Scientist: A phenylalanine in a loop stands out at this site on a DUF427 domain-containing protein.

The target is: MTNHIKVRALAGAWSIRAAGSVIAETYSALELIECDYDPVIYFPRDDIAMAFMDYTDKMSHCPHKGDARYFSIITKNGPIDNVAWSYESPDADMRQIKDHLAFYPNDKIVIEHV

The starting minibinder is: REPSLEELYRAYEELAREPEFREMLESKGASRFVDRALRAAAEGEPGAREDLDFALRVVRQRVRARKAAR

Structure prediction before any mutation:
């Protein structure tokens, strides 16, 4: 038996900036660690400016986490498409990431430990 | 023709009278974003008026959508 996915609380403040604006800031970020993959940081939905997020048509499925819904960020410079995702009904052992969004690192957003 | 700070505050105040706007700001993320934009514009930070104008246009659109869904 192997448990290859671990979720841990990150210390300190974490933020996300898009087009110069801070769209998320939290002291309650989570790090998801999956063997052979880069760690992924999840932000609590309540700490995100969700008014500036649009659902998209993209969906995906992870056998261990469940179905993911995807989002674009609305910015003054146009949308940043399919840059975030959330498991809104995660499998039971992944309940910690419910009501959290993760973001792809790219050249249009900045994710940083403040 | 960029809006003046007075025009932006008037737009904010009109929008803030809407119950749908107040509901949206119950979220910490949304509230912090709007508060940050207002402060930056009040302090005269470069580009802050354009950022506030953008934010208010998006929020207004969201308020209109919430009204239409009733």
């Amino acid at each position: 038996m192997t448990n290859h996915i671990k979720v841990r609380a990150l210390a300190g403040a974490w933020s996300i900036r898009a087009a110069g604006s801070v769209i998320a800031e939290t002291y309650s970020a989570l790090e998801l660690i999956e063997c052979d993959y880069d760690p992924v940081i999840y932000f609590p939905r309540d700490d995100i400016a969700m008014a500036f997020m649009d659902y998209t048509d993209k969906m995906s499925h992870c056998p261990h986490k469940g179905d993911a819904r995807y989002f674009s960020i609305i910015t003054k410079n146009g949308p940043i498409d399919n840059v975030a995702w959330s498991y809104e009904s995660p499998d039971a052992d992944m309940r910690q990431i419910k009501d959290h969004l993760a973001f792809y690192p790219n050249d249009k957003i900045v994710i940083e430990h403040v | 023709r960029e809006p003046s700070l007075e025009e932006l505050y008037r737009a904010y105040e009109e929008l803030a009278r809407e119950p749908e706007f107040r509901e949206m700001l119950e979220s910490k993320g949304a509230s912090r974003f709007v508060d940050r934009a207002l402060r930056a514009a009040a302090e005269g930070e470069p580009g802050a008026r354009e950022d506030l104008d953008f934010a208010l246009r998006v929020v207004r659109q969201r308020v209109r959508a919430r009204k239409a869904a009733r």

Colleague: That is target Phe52, which the binder meets with helices 3 and 4. All structures and binding outcomes here are computed, not measured.

Scientist: Binder Phe33, in helix 3, lies against target Ser21, Val22, Ile23, Ala49 and Phe52. Arg62, in helix 4, bonds to target Asp54 and the Ala51 backbone. Tell me what F33I/R62F does to affinity.

Colleague: It sharply lowers predicted affinity. Ile33 misses target Ser21 and Phe52, while Phe62 rests on Ala51 without polar bonds. Either loss could matter.

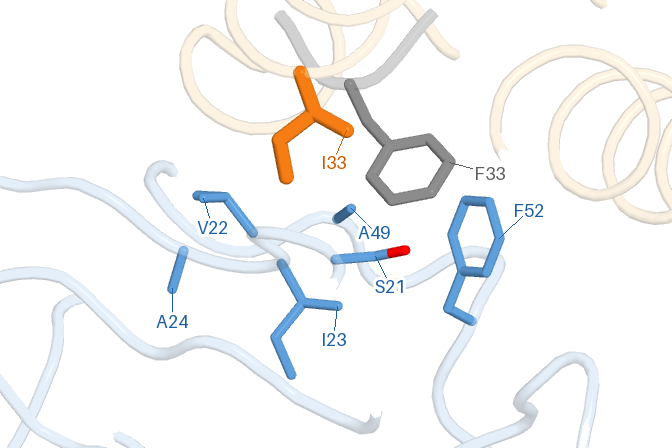
F33I near target Val22, Ile23 and Phe52, with the old side chain gray, the new one orange and target residues blue. Each close-up shows one of several predicted models, with close polar atoms joined by dashes; the discussion ignores those that don't recur across predictions.

Scientist: Binder Met24, in helix 2, grazes target Ala51, and Phe54, in helix 4, contacts Phe52, Ile74, Thr75 and Lys76. Suppose M24R/F54Y were introduced?

Colleague: Binding would probably weaken greatly. Arg24 still only grazes, and Tyr54 trades target Phe52 for a hydrogen bond to the Thr75 backbone. The contacts don't explain so large a drop.

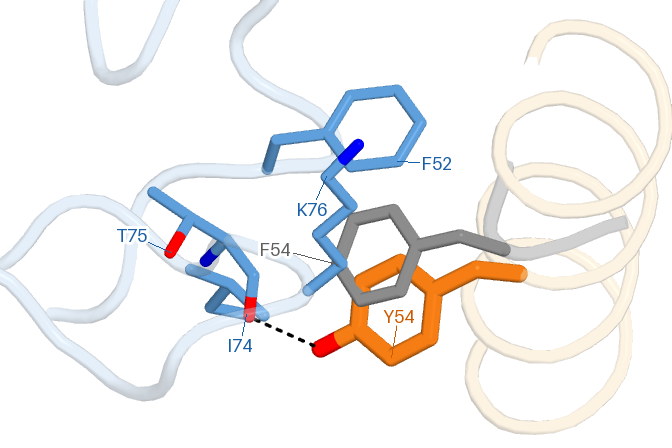
F54Y beside target Phe52, Ile74, Thr75 and Lys76.

Scientist: In helix 4, binder Asp51 forms a salt bridge with target Lys76, and Val59 brushes Phe52. How does D51E/V59L affect the favourability of binding?

Colleague: It goes up in the predictions, making this candidate the running best. Glu51 keeps the bridge and hydrogen-bonds to target Ser21, while Leu59 settles against Phe52. Extra reach plausibly helps either one.

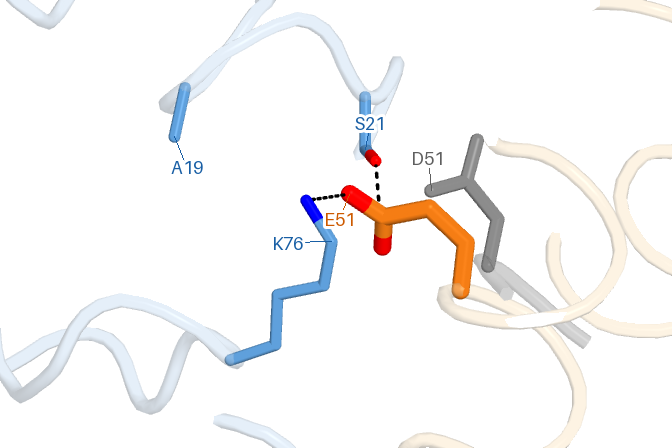
D51E with target Ser21 and Lys76.

Scientist: Binder Glu50 skims target Lys76, and Phe54 now covers Ile74 through Lys76. What does E50T/F54Q do to affinity?

Colleague: Predicted affinity falls steeply. Thr50 has no steady partner, and Gln54 keeps only target Lys76. A polar amide may cover this stretch poorly.

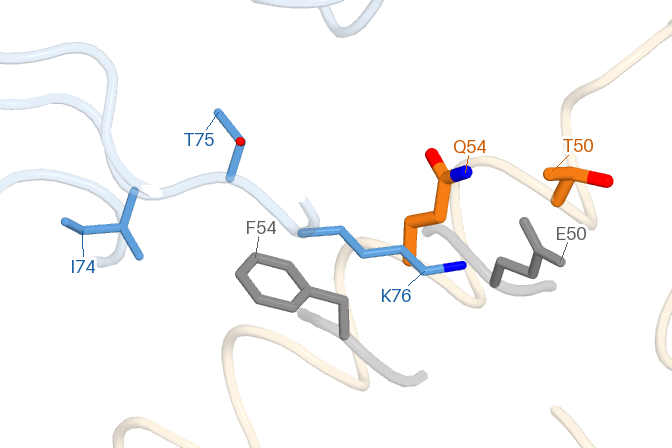
F54Q/E50T near target Ile74, Thr75 and Lys76.

Scientist: Suppose F54I/R62K replaced that same ring and the arginine holding target Ala51 and Asp54?

Colleague: Probably little change in binding, so the running best stays. Ile54 touches only target Lys76, but binder Val58 picks up Ile74. Lys62 preserves the polar bonds and adds the target Met53 backbone. Those gains may offset the lost ring.

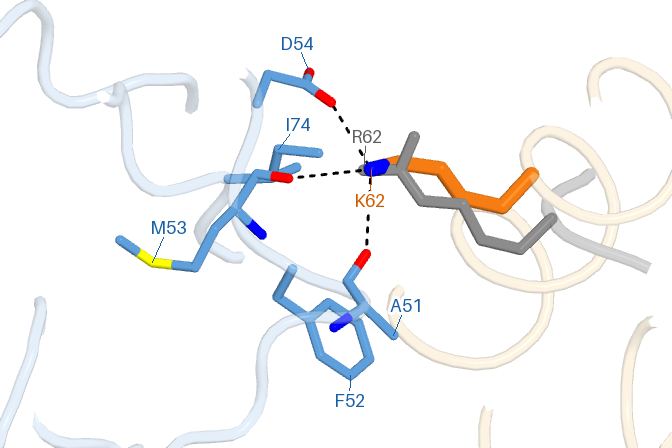
R62K with target Ala51, Met53 and Asp54.

Scientist: Binder Phe33 now contacts target Ile23, Ala49 and Phe52, and Leu59 contacts Phe52. How does F33L/L59I affect favourability?

Colleague: The computed favourability goes down. Both keep their partners, so the contacts give no clear reason, though side-chain shape may matter.

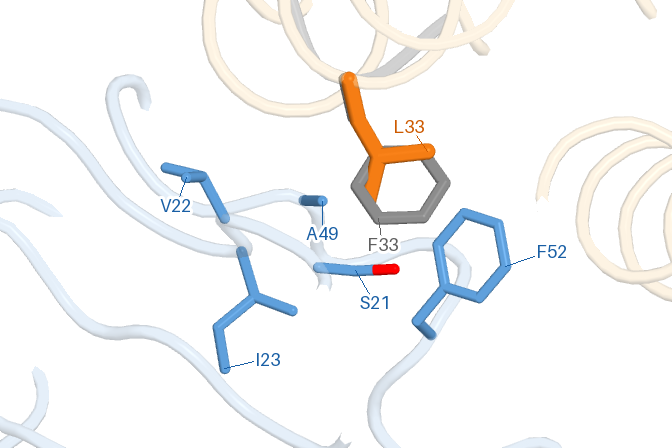
F33L among target Ile23, Ala49 and Phe52.

Scientist: Binder Ala30, in helix 3, grazes target Ile48 and Ala49, while Glu51 holds Ser21 and Lys76. What does A30R/E51A do to affinity?

Colleague: It is predicted to drop a long way. Arg30 bonds to target Asp46 and the Arg45 and Ile48 backbones, but binder Lys28 and Gly29 lose their bonds to that loop. Ala51 on the binder makes neither of the glutamate's bonds. The gains apparently cannot cover the losses.

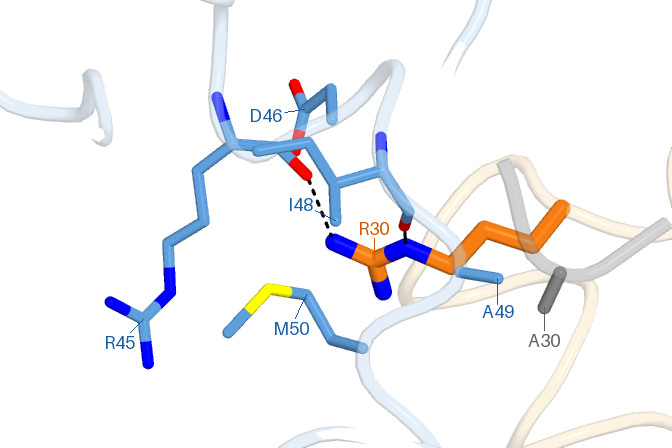
A30R with target Arg45, Asp46, Ile48 and Met50.

Scientist: Binder Gly29 makes a backbone hydrogen bond with target Asp46. Suppose G29D/E51D changed it and shortened the glutamate holding Ser21 and Lys76?

Colleague: Binding would likely be much weaker. Asp29 pairs with the target Met50 and Ala51 backbones instead, and binder Lys28 lets go of the loop. Asp51 retains only target Lys76. A side chain at 29 may force the binder to shift.

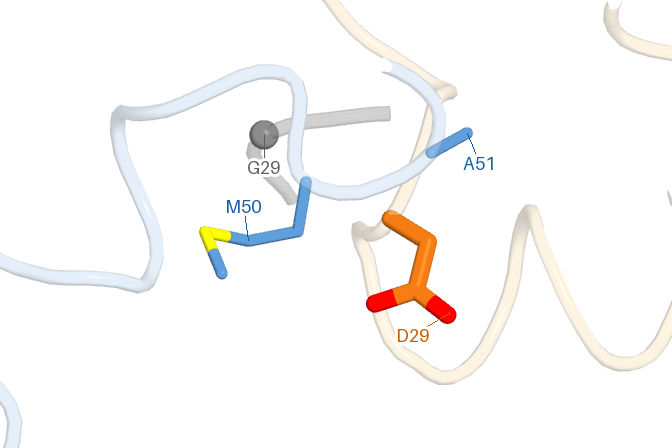
G29D near target Met50 and Ala51, with the old binder laid onto the new pose.

Scientist: In helix 3, binder Lys28 bonds to target Asp47 and the Asp46 backbone, while Ala42 has no steady contact. How is favourability affected by K28P/A42R?

Colleague: It rises in the model, and both edits join the running best. Pro28 rests on target Asp46 without the salt bridge, and Arg42 finds no lasting partner. Proline might stiffen the start of the helix, but the contacts don't explain the gain.

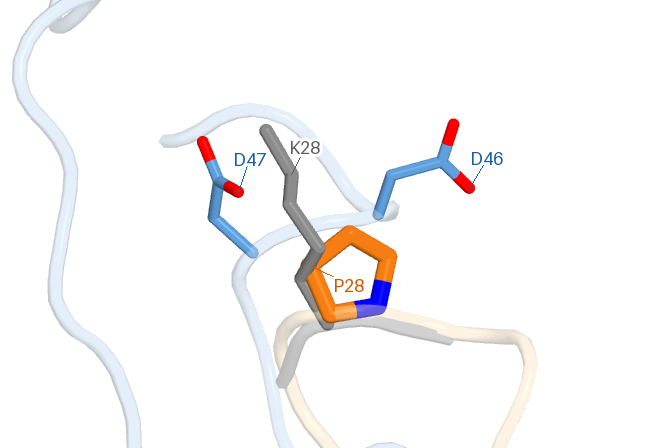
K28P beside target Asp46 and Asp47.

Scientist: Take binder Phe33, on the target's hydrophobic patch, and Arg62, paired with target Asp54. What does F33E/R62E do to affinity?

Colleague: The prediction is far lower, and the binder's placement is too uncertain to read contacts. Burying one carboxylate and aiming another at an aspartate could both be costly.

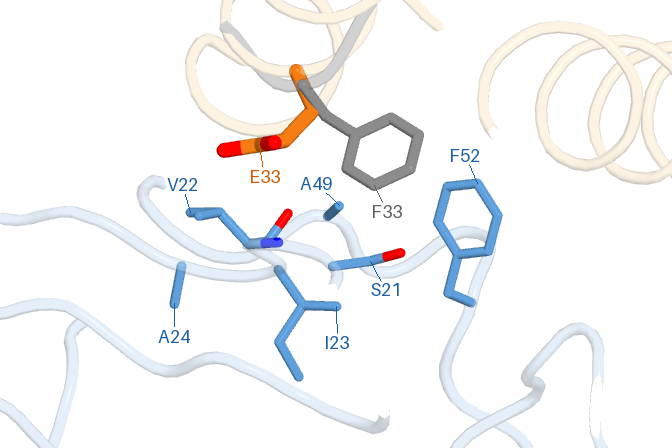
F33E near target Ile23, Ala49 and Phe52.

Scientist: Binder Gly29 still bonds to target Asp46, and Ala55, in helix 4, touches Phe52. Suppose we had G29W/A55R?

Colleague: Binding would probably suffer badly. Arg55 stays on target Phe52, and Trp29 spreads over Val22 through Glu25 and Asp47 through Ala49. But the backbone bond goes, as do binder Arg32's bonds to target Glu25 and Asp47. The indole may wedge helix 3 out of place.

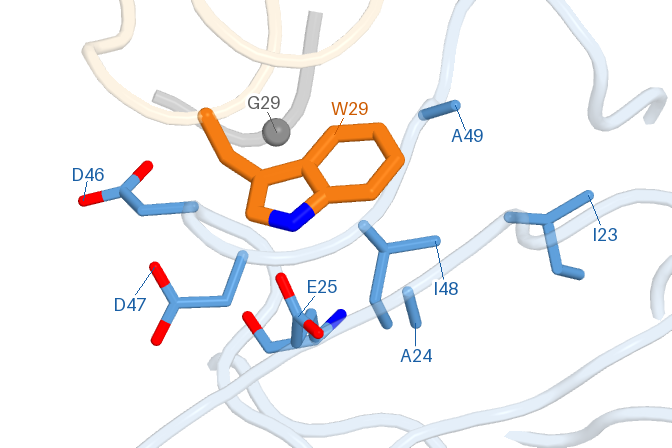
G29W among target Ile23, Glu25, Asp46 and Asp47.

Scientist: Binder Arg32 holds target Asp47 and the Glu25 backbone, and Phe54 covers Ile74 through Lys76. How does R32Q/F54M affect favourability?

Colleague: It is predicted to decline. Gln32 merely brushes target Glu25, while Met54 contacts Phe52, Thr75 and Lys76. Losing a positive charge beside acidic residues may contribute, though neither edit is isolated.

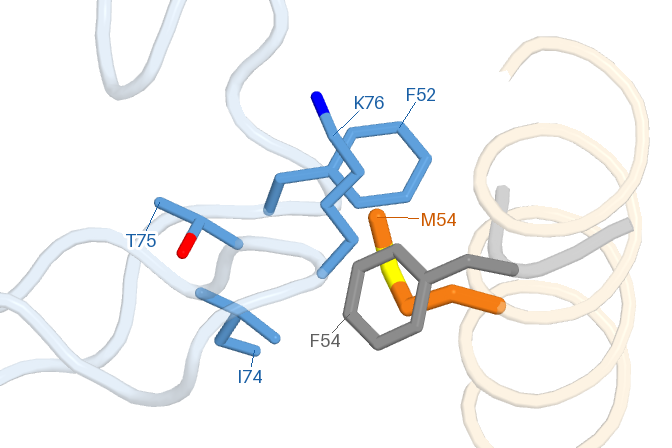
F54M with target Phe52, Thr75 and Lys76.

Scientist: Binder Arg36, in helix 3, touches target Val22 and pairs with Glu25, while Phe54 lies on Lys76 and its neighbours. What does R36M/F54K do to affinity?

Colleague: It greatly lowers expected affinity, and no reliable bound arrangement emerges. One salt-bridge partner is removed, and Lys54 might repel target Lys76.

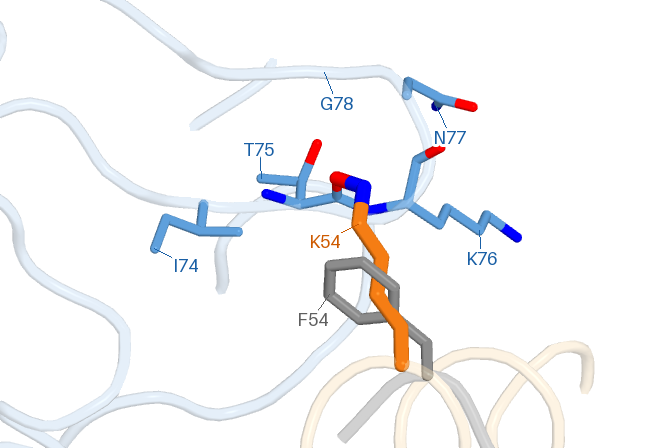
F54K near target Ile74, Thr75 and Lys76.

Scientist: Binder Ala30 skims target Ile48 and Ala49, and Ala55 touches Phe52. Suppose A30L/A55R were introduced?

Colleague: Binding would likely improve, so this becomes the running best. Leu30 nestles against target Ala51 and Phe52, while Arg55 lies along Phe52 and hydrogen-bonds to the Ile74 backbone. Enclosing that ring more fully probably helps. It also suggests that Trp29 was the trouble in the earlier candidate with A55R.

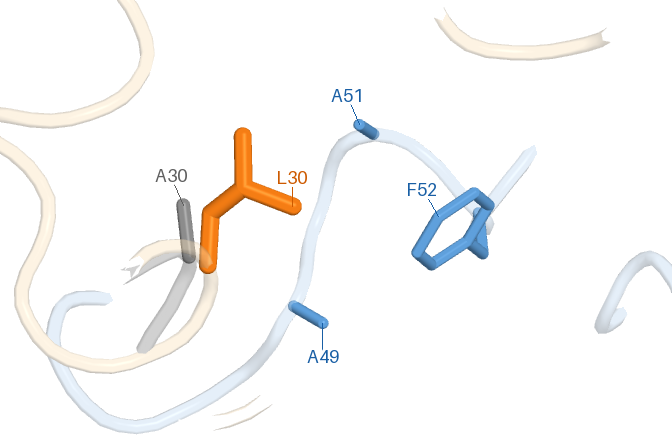
A30L beside target Ala49, Ala51 and Phe52.

Scientist: With binder Leu30 on target Ala51 and Phe52, and Glu50 grazing Lys76, how does L30F/E50K affect favourability?

Colleague: It goes far down in the predictions. Phe30 loses target Phe52, binder Arg55 loses Ile74, and Lys50 makes no steady contact. The ring may fit poorly, or the charge reversal near target Lys76 may hurt.

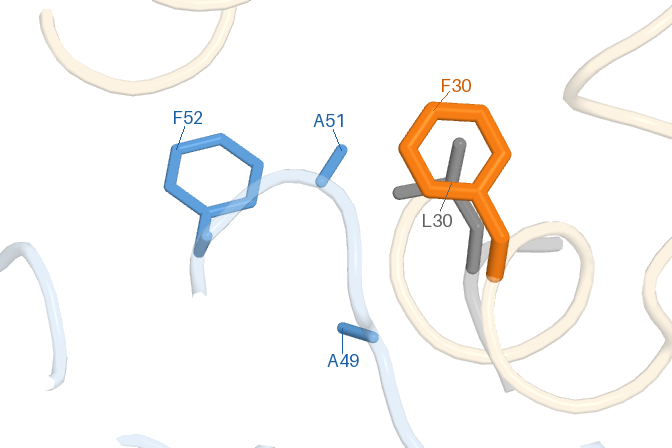
L30F near target Ala49, Ala51 and Phe52.

Scientist: Binder Arg36 holds target Val22 and Glu25, and Arg62 holds Ala51 and Asp54. Tell me what R36D/R62Q does to affinity.

Colleague: It leaves predicted affinity about unchanged, and the running best stays. Asp36 has no steady partner, and Gln62 keeps target Ala51, backbone bond included, but not Asp54. Binder Arg32 also loses target Asp47. These salt bridges seem dispensable here, which cautions against blaming earlier drops on them.

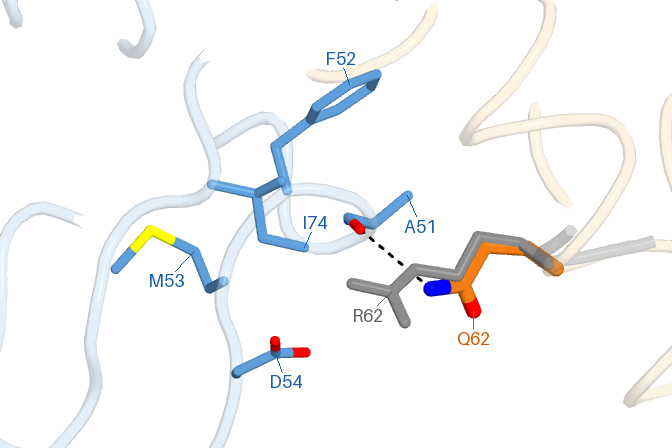
R62Q with target Ala51 and Asp54.

Scientist: Which design is best overall?

Colleague: The one carrying D51E/V59L, K28P/A42R and A30L/A55R. It is predicted to bind far better than the start, with a confidently modelled interface.

Its sequence is: REPSLEELYRAYEELAREPEFREMLESPGLSRFVDRALRAAREGEPGAREELDFRLRVLRQRVRARKAAR

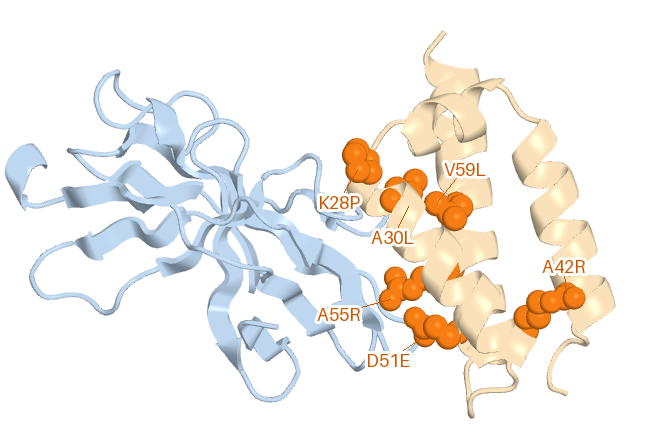
The final complex, with the target pale blue, the binder pale orange and side chains that differ from the start as orange spheres.

Scientist: So what does this target want from a binder?

Colleague: The predictions favor surrounding target Phe52 with binder Leu30, Phe33, Val58, Leu59 and the long chain of Arg55. They favor glycine at binder position 29, bonded to the target Asp46 backbone, with Pro28 beside it, Arg32 facing the acidic residues, and Glu51 reaching target Ser21. Position 54 suits phenylalanine or perhaps isoleucine, and 62 a side chain that donates a hydrogen bond to the target Ala51 backbone.

They disfavor candidates with a side chain at 29, arginine or phenylalanine at 30, a replaced ring at 33, or a polar group at 54. Since the edits come in pairs, each single-position preference remains an inference.